The target is non-specific lipid-transfer protein 2 from Arabidopsis thaliana.

Target sequence: LMSCGTVNGNLAGCIAYLTRGAPLTQGCCNGVTNLKNMASTTPDRQQACRCLQSAAKAVGPGLNTARAAGLPSACKVNIPYKISASTNCNTVR

Starting nanobody, numbered sequentially along the chain: QLQLVESGGGLVQAGGSMRLSCAASRNIGYIPVGWHRQAPGKQRELVAKIFLSYTDYADSVKGRFTISRDNTKNTVYLQMNSLKVEDTAVYYCAADDSDYDELYWGQGTQVTVSS

Modelled complex:
């Protein structure tokens, strides 16, 4: 399974967009694309889901949840499921 | 499996400055790291946290404390300026490695601020 260190490393370029209102960068969207491409199996997608929830908790109230929810669309990356703190990652297919 | 060692504490006069270090046994650049403190008779409280480029602080230390990280040394720092007697506490470094579902703590370092 992919590690949460790998997931978080691909999110590093997105943090300013998600927490400080900075513009969306190509570096951020490259990371989103990499995560989509690496999560090629159901277990990988479930692991990515758990890592993303942990990252969201690490940021806490500083997270812009609308930007987080809309990030795949803003980067034009098709993610067919919703990642939120309430998602049961075991249901991610 | 992650070891954290705090250093840099000691006695300092009010108004002074001190820098704490948290040295990790492996790369912590991609996991959340925080500084916590526990004053006598009080609950341990989060003082500052860092995750990737995101930082946040307890209201009581905003503007006086700065958390930073040097990934080449696997070390997280807490720069404490304008210290007050109420900052007296044992300061702990914690890292939340979600790959192991484990919160790792250092041994703590005493900071004593004298008037």
């Amino acid at each position: 399974l992919m590690s949460c260190g790998t997931v978080n490393g691909n999110l590093a370029g997105c943090i300013a967009y998600l927490t400080r209102g900075a513009p969306l960068t190509q570096g951020c969207c490259n990371g989103v694309t990499n995560l989509k491409n690496m999560a090629s199996t159901t277990p990988d997608r479930q692991q990515a889901c758990r890592c993303l929830q942990s990252a969201a908790k690490a940021v806490g109230p500083g997270l812009n949840t609308a930007r987080a929810a809309g990030l795949p669309s803003a980067c034009k990356v098709n993610i067919p499921y919703k990642i939120s703190a309430s998602t049961n990652c075991n249901t991610v297919r | 499996q992650l070891q954290l060692v705090e250093s840099g504490g000691g006695l300092v006069q009010a108004g002074g400055s001190m820098r704490l270090s948290c040295a990790a046994s492996r790369n912590i650049g991609y996991i959340p790291v925080g500084w916590h403190r526990q004053a006598p008779g009080k609950q341990r409280e989060l003082v500052a946290k860092i995750f990737l480029s995101y930082t946040d602080y307890a209201d009581s230390v905003k503007g006086r404390f700065t958390i930073s990280r040097d990934n080449t040394k696997n070390t997280v720092y807490l720069q404490m300026n304008s210290l007050k007697v109420e900052d007296t506490a044992v300061y702990y470094c914690a890292a939340d490695d979600s790959d192991y579902d484990e919160l790792y703590w250092g041994q703590g370092t005493q900071v004593t601020v004298s008037s």

All structures and binding changes described here are computational predictions, not experimental observations.

## Candidate 1: L103->R

The binder mutation L103->R leaves predicted affinity about the same. Neither leucine nor arginine at this CDR3 position keeps contact with the target, although binder L52 and S98 pick up interactions. The starting design remains the reference, the best design so far, on which each candidate is built.

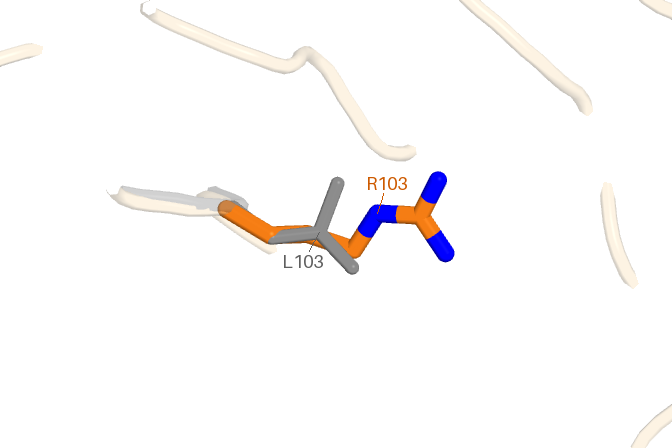
L103->R, with the old side chain gray and the new one orange; target residues, blue when drawn, are too distant to appear. Each close-up shows one of several predicted models, with close polar atoms joined by dashes; only those that persist from model to model count as bonds in the text.

## Candidate 2: Y30->K, S98->G

Together, Y30->K and S98->G are computed to be strongly unfavorable. In CDR1, lysine keeps the backbone hydrogen bond to target N8 but no longer packs against it. In CDR3, binder D99 loses its hold on target S3 and C4 as Y100 moves into contact. Glycine may loosen this loop, though neither mutation is tested separately.

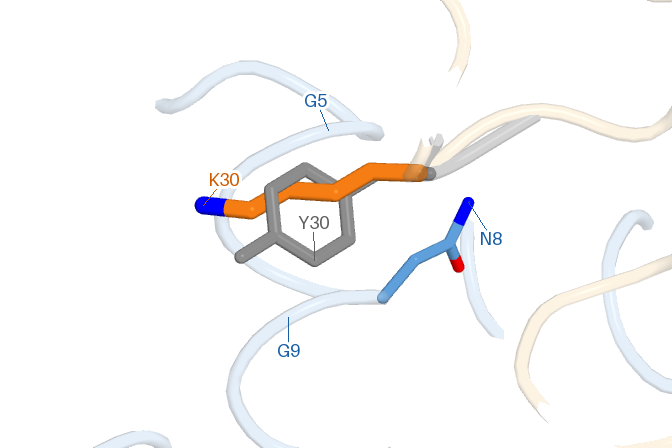
Y30->K beside target G5, N8 and G9.

## Candidate 3: S53->V, Y54->K

Predicted affinity falls sharply with S53->V and Y54->K in CDR2. In the reference, the S53 backbone hydrogen-bonds to target R20, while Y54 lies against target T19, V59 and G62. The mutant cannot be placed reliably, so its contacts are unknown. Trading an aromatic ring for a positive charge near R20 is one plausible cost.

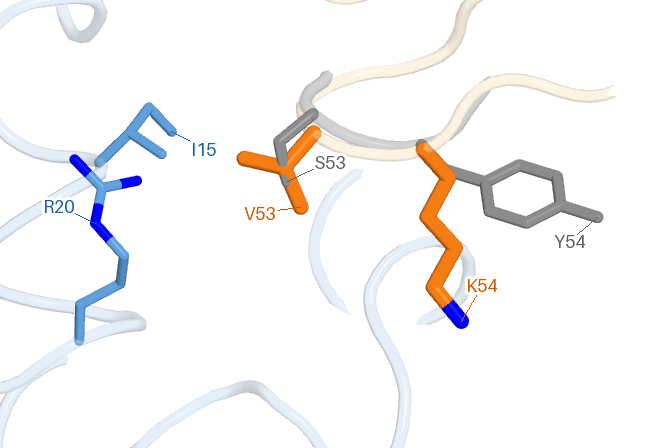
Y54->K and S53->V near target I15 and R20, with the old binder superimposed on the new pose.

## Candidate 4: S53->E, S98->G, D99->N

The combination of S53->E, S98->G and D99->N is far inferior by the score. Glutamate forms a salt bridge with target R20, but N99 gives up the contacts with target S3 and C4, and the binder shifts. Its Y30 and F51 both stop packing against target N8. An attractive charge pair apparently cannot repay this wider disruption.

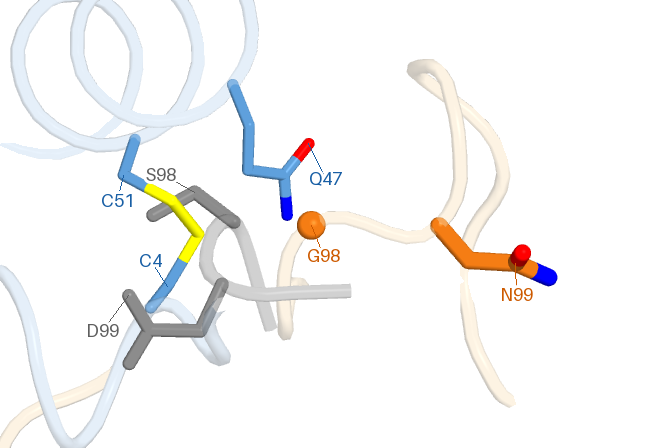
D99->N and S98->G near target C4, Q47 and C51, with the old binder superimposed on the new pose.

## Candidate 5: G29->E

With G29->E alone, predicted affinity rises, and this candidate becomes the reference. Neither residue at this CDR1 position engages the target consistently, so contacts do not explain the gain. Replacing glycine might restrain the loop next to binder Y30.

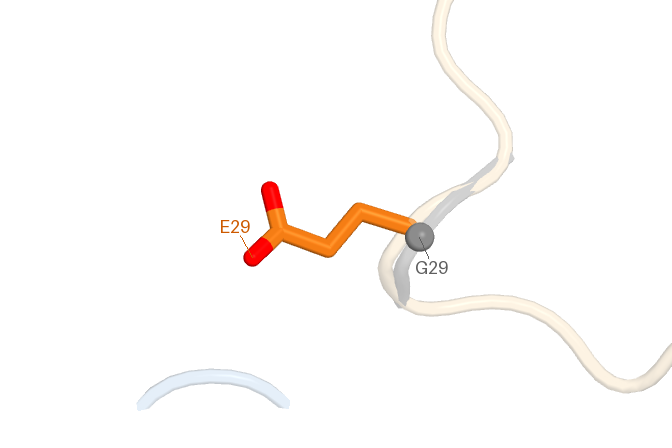
G29->E, with no target residue close enough to draw.

## Candidate 6: D99->S

The D99->S mutant underperforms greatly in silico. Aspartate packs against target S3 and C4 and hydrogen-bonds to the C4 backbone, whereas serine only grazes target L1, Q47 and R50. The binder repositions, losing contacts with target G5 and A58. This single mutation suggests that D99 anchors the whole pose.

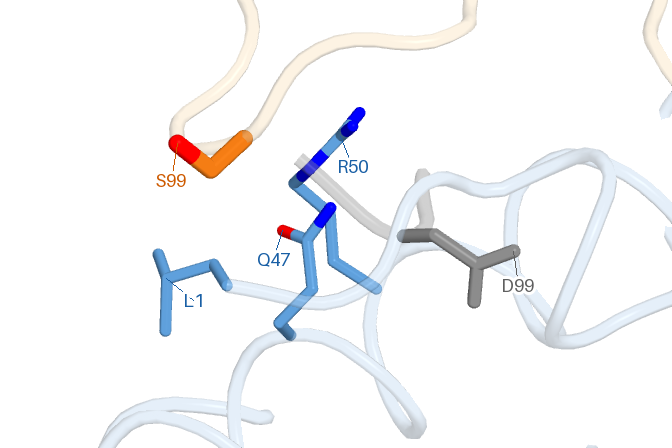
D99->S near target L1, Q47 and R50, with the old binder superimposed on the new pose.

## Candidate 7: L52->M, S98->Y

Pairing L52->M with S98->Y is computed to be unfavorable. Methionine meets target N8, A12 and I15, just as leucine does. Tyrosine adds packing against target C4 and S54 and a hydrogen bond to N8, while binder Y30 leaves target G5. Methionine's flexibility or tyrosine's bulk may outweigh the added contacts.

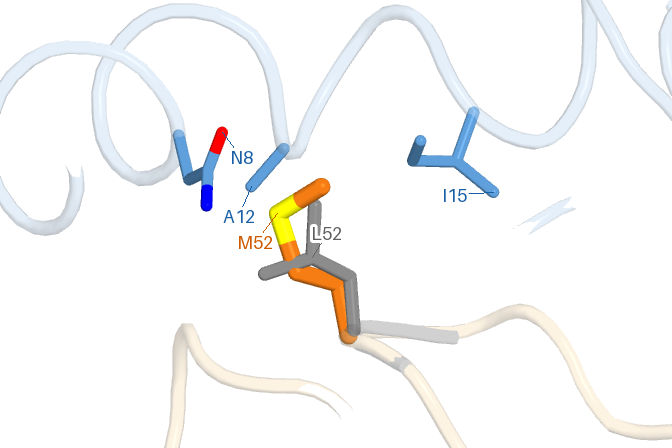
L52->M against target N8, A12 and I15.

## Candidate 8: Y30->N, S53->Q, Y54->V

Introducing Y30->N, S53->Q and Y54->V makes predicted affinity fall steeply. N30 preserves the tyrosine's contacts and adds a hydrogen bond to the target G5 backbone. However, Q53 lacks the backbone bond to target R20, and the short V54 scarcely reaches target T19 and V59. These CDR2 losses seem the likelier cause.

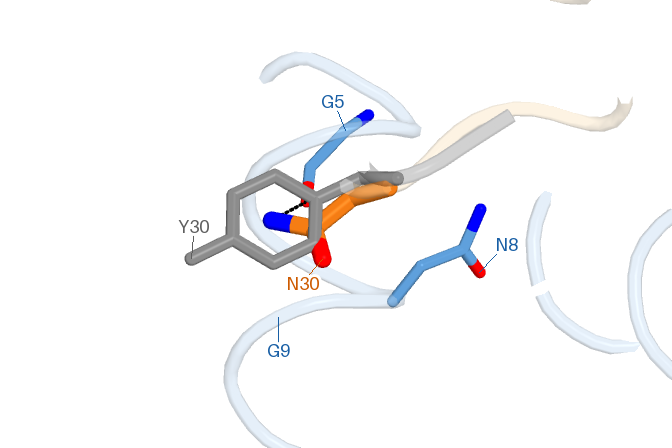
Y30->N beside target G5, N8 and G9.

## Candidate 9: D56->Y, L103->R

The candidate carrying D56->Y and L103->R is superior by the score and becomes the reference. Neither position has a lasting target contact before or after, leaving the mechanism unclear. L103->R alone made little difference earlier, which points tentatively to D56->Y in CDR2 or to the combination.

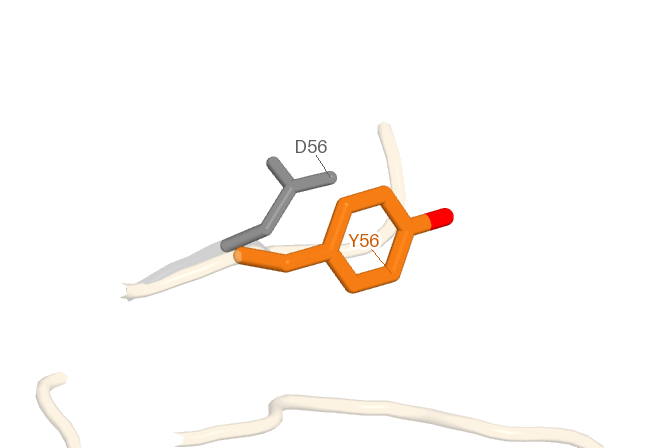
D56->Y, with no target residue in drawing range.

## Candidate 10: P32->L, T55->R, S98->A

Adding P32->L, T55->R and S98->A gives a design that outperforms the reference in silico, and all three are carried forward. Like their predecessors, L32 rests on target A58 and A98 on target C4, while R55 has no regular partner. Elsewhere, binder L52 gains target L11, and D99 exchanges a hydrogen bond to target Q47 for one to the G5 backbone. The new aliphatic side chains may seat the loops better on these nonpolar residues, but no single mutation can be credited.

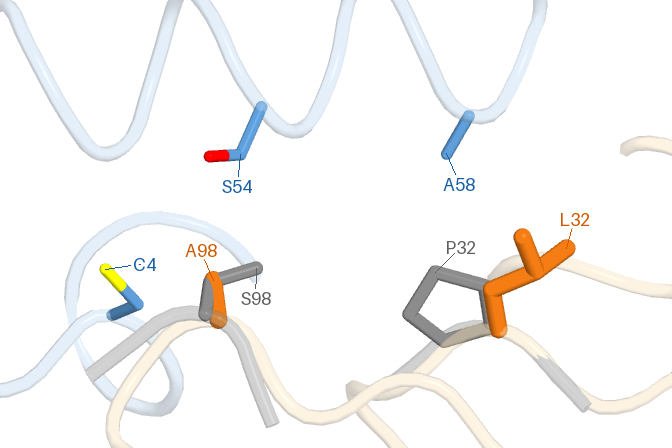
S98->A and P32->L with target C4, S54 and A58.

## Candidate 11: Y30->Q

Y30->Q is computed to be roughly neutral and is not kept. Glutamine loses packing against target N8 but retains the backbone hydrogen bond to it and still covers target G5 and G9. The aromatic ring therefore appears dispensable.

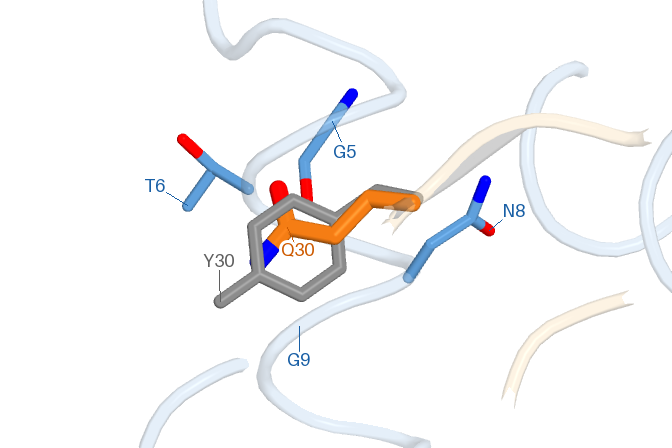
Y30->Q beside target G5, T6, N8 and G9.

## Candidate 12: Y56->H, D101->N

Predicted affinity holds about level with Y56->H and D101->N, so the reference stands. Both positions remain without stable target contacts. Binder D99 loses its bond to the target G5 backbone at no evident cost.

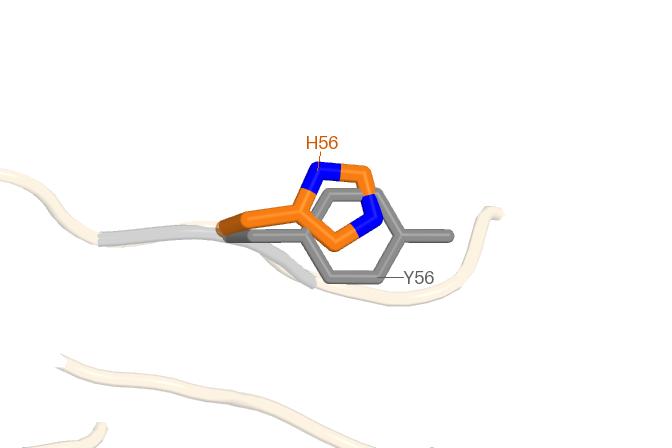
Y56->H, with no target residue near enough to show.

## Candidate 13: L32->P, Y56->D

Restoring two starting residues through L32->P and Y56->D is slightly inferior by the score. Proline still meets target A58, and position 56 stays off the interface. Binder L52 loses target L11 and D99 loses its bond to target G5, consistent with a subtly poorer fit that either reversion could cause.

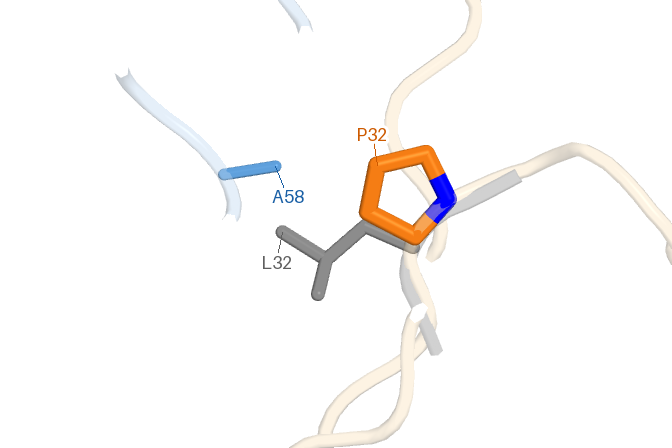
L32->P against target A58.

## Candidate 14: L52->S, Y54->M

With L52->S and Y54->M, the design underperforms by a wide margin in silico. Leucine spans target N8, L11, A12 and I15, a largely nonpolar helical patch that the small, polar serine merely brushes. Methionine keeps target V59 but loses T19 and G62. Reduced packing at both positions probably contributes.

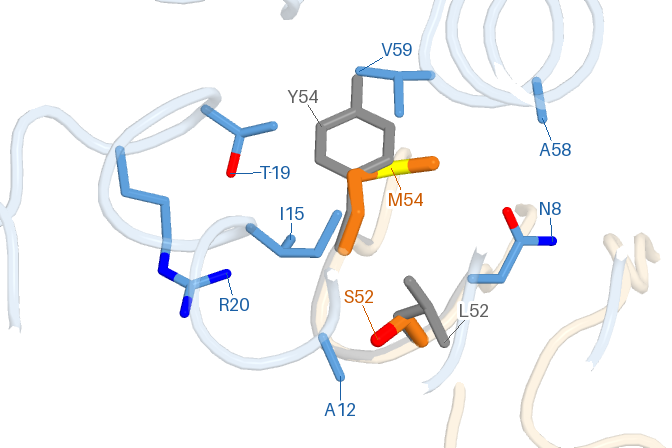
Y54->M and L52->S among target N8, A12, I15, T19 and V59.

## Candidate 15: Y56->H, Y100->L, D101->N

The triple mutant Y56->H, Y100->L, D101->N is comparable by the score and is set aside. None of these residues, old or new, holds a target contact. Binder L52 loses target L11 and D99 loses its bond to target G5, suggesting that neither contact is essential.

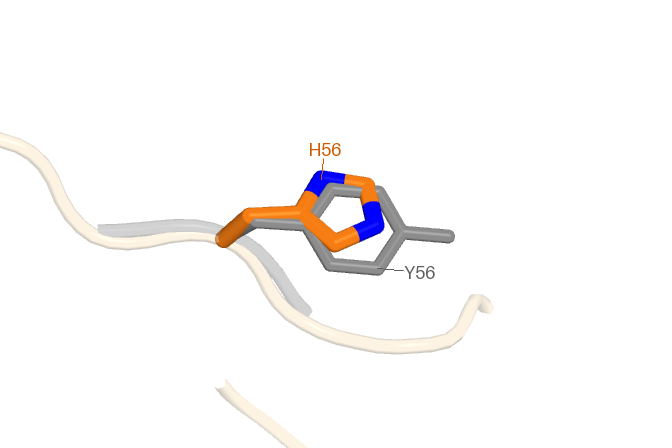
Y56->H, with the target too distant to draw.

## Candidate 16: I28->V, Y100->E

I28->V with Y100->E roughly matches the reference in silico and does not replace it. Neither position engages the target steadily, which may explain why a smaller side chain in CDR1 and a new charge in CDR3 are tolerated.

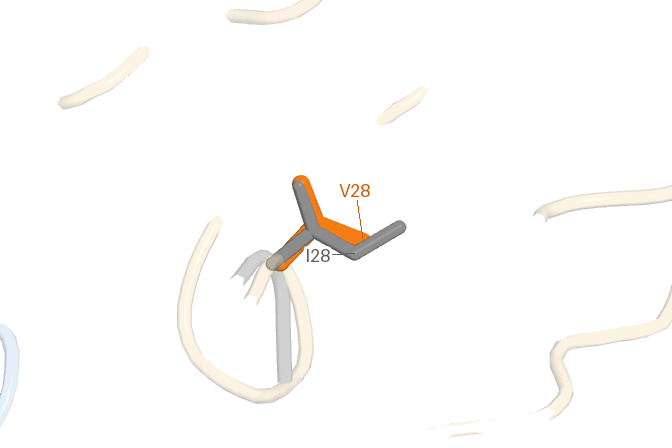
I28->V, with no target residue close enough to appear.

## Candidate 17: Y30->F, Y100->E

Combining Y30->F and Y100->E barely moves predicted affinity, and the reference is retained. Phenylalanine reproduces the contacts with target G5, N8 and G9, so the tyrosine hydroxyl seems unnecessary. Binder E100 again finds no consistent partner.

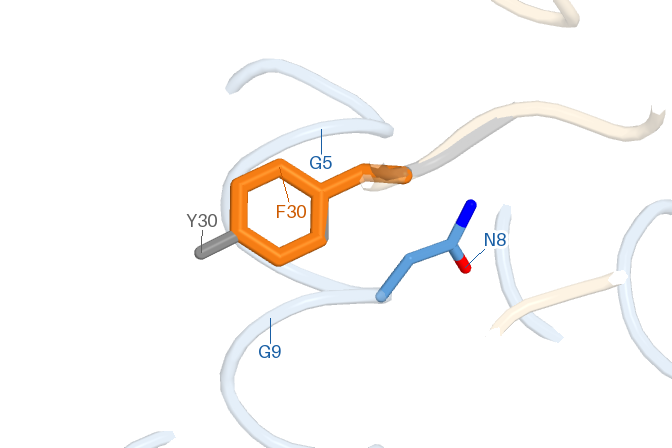
Y30->F beside target G5, N8 and G9.

## Candidate 18: F51->Y, Y54->T

The pair F51->Y and Y54->T is computed to be highly unfavorable. Y51 maintains packing against target N8, A55, A58 and V59 and adds a hydrogen bond to N8. T54 reaches only target T19, giving up V59 and G62, and binder L52 loses target N8 and L11. Removing the ring at 54 is a likely cause, although the new hydroxyl at 51 may also disturb the fit.

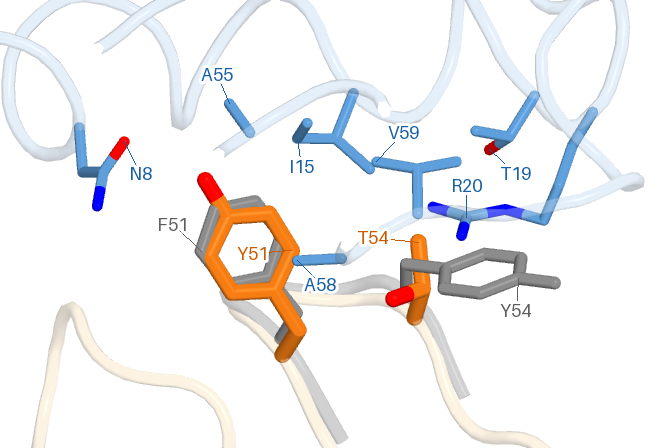
F51->Y and Y54->T among target N8, T19, A55, A58 and V59.

## The resulting design

Candidate 10 is the best overall, carrying G29->E, P32->L, T55->R, D56->Y, S98->A and L103->R. Its predicted affinity is far above that of the starting nanobody, and its interface is modelled with confidence.

Final sequence: QLQLVESGGGLVQAGGSMRLSCAASRNIEYILVGWHRQAPGKQRELVAKIFLSYRYYADSVKGRFTISRDNTKNTVYLQMNSLKVEDTAVYYCAADDADYDERYWGQGTQVTVSS

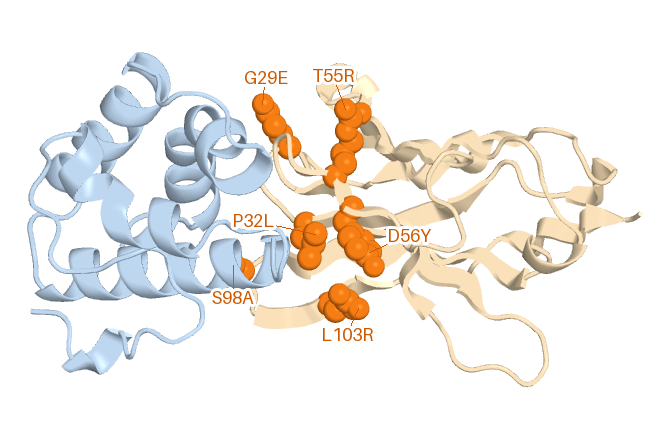
The final complex, with the target pale blue, the binder pale orange and the side chains that differ from the start as orange spheres.

The predictions favor a binder whose CDR2 lays large hydrophobic side chains across the target helices: F51 against target A55, A58 and V59, L52 against A12 and I15, and Y54 across T19, V59 and G62. Hydrogen bonds surround this core, from binder K49 to the target A58 backbone, from the S53 backbone to target R20, and from D99 to the target C4 backbone. Aspartate at 99 has the most direct support, since replacing it alone with serine is computed to be very costly.

Binder position 30 accepts tyrosine, phenylalanine or glutamine, each keeping the backbone bond to target N8. The preferred combination also has leucine at 32, a small alanine at 98 and changes outside the contact surface, notably glutamate at 29. The predictions argue against removing the ring at 54, replacing L52 or S53, or putting glycine or tyrosine at 98, although these are tested only alongside other mutations. They also disfavor gaining a hydrogen bond or salt bridge at the expense of existing packing.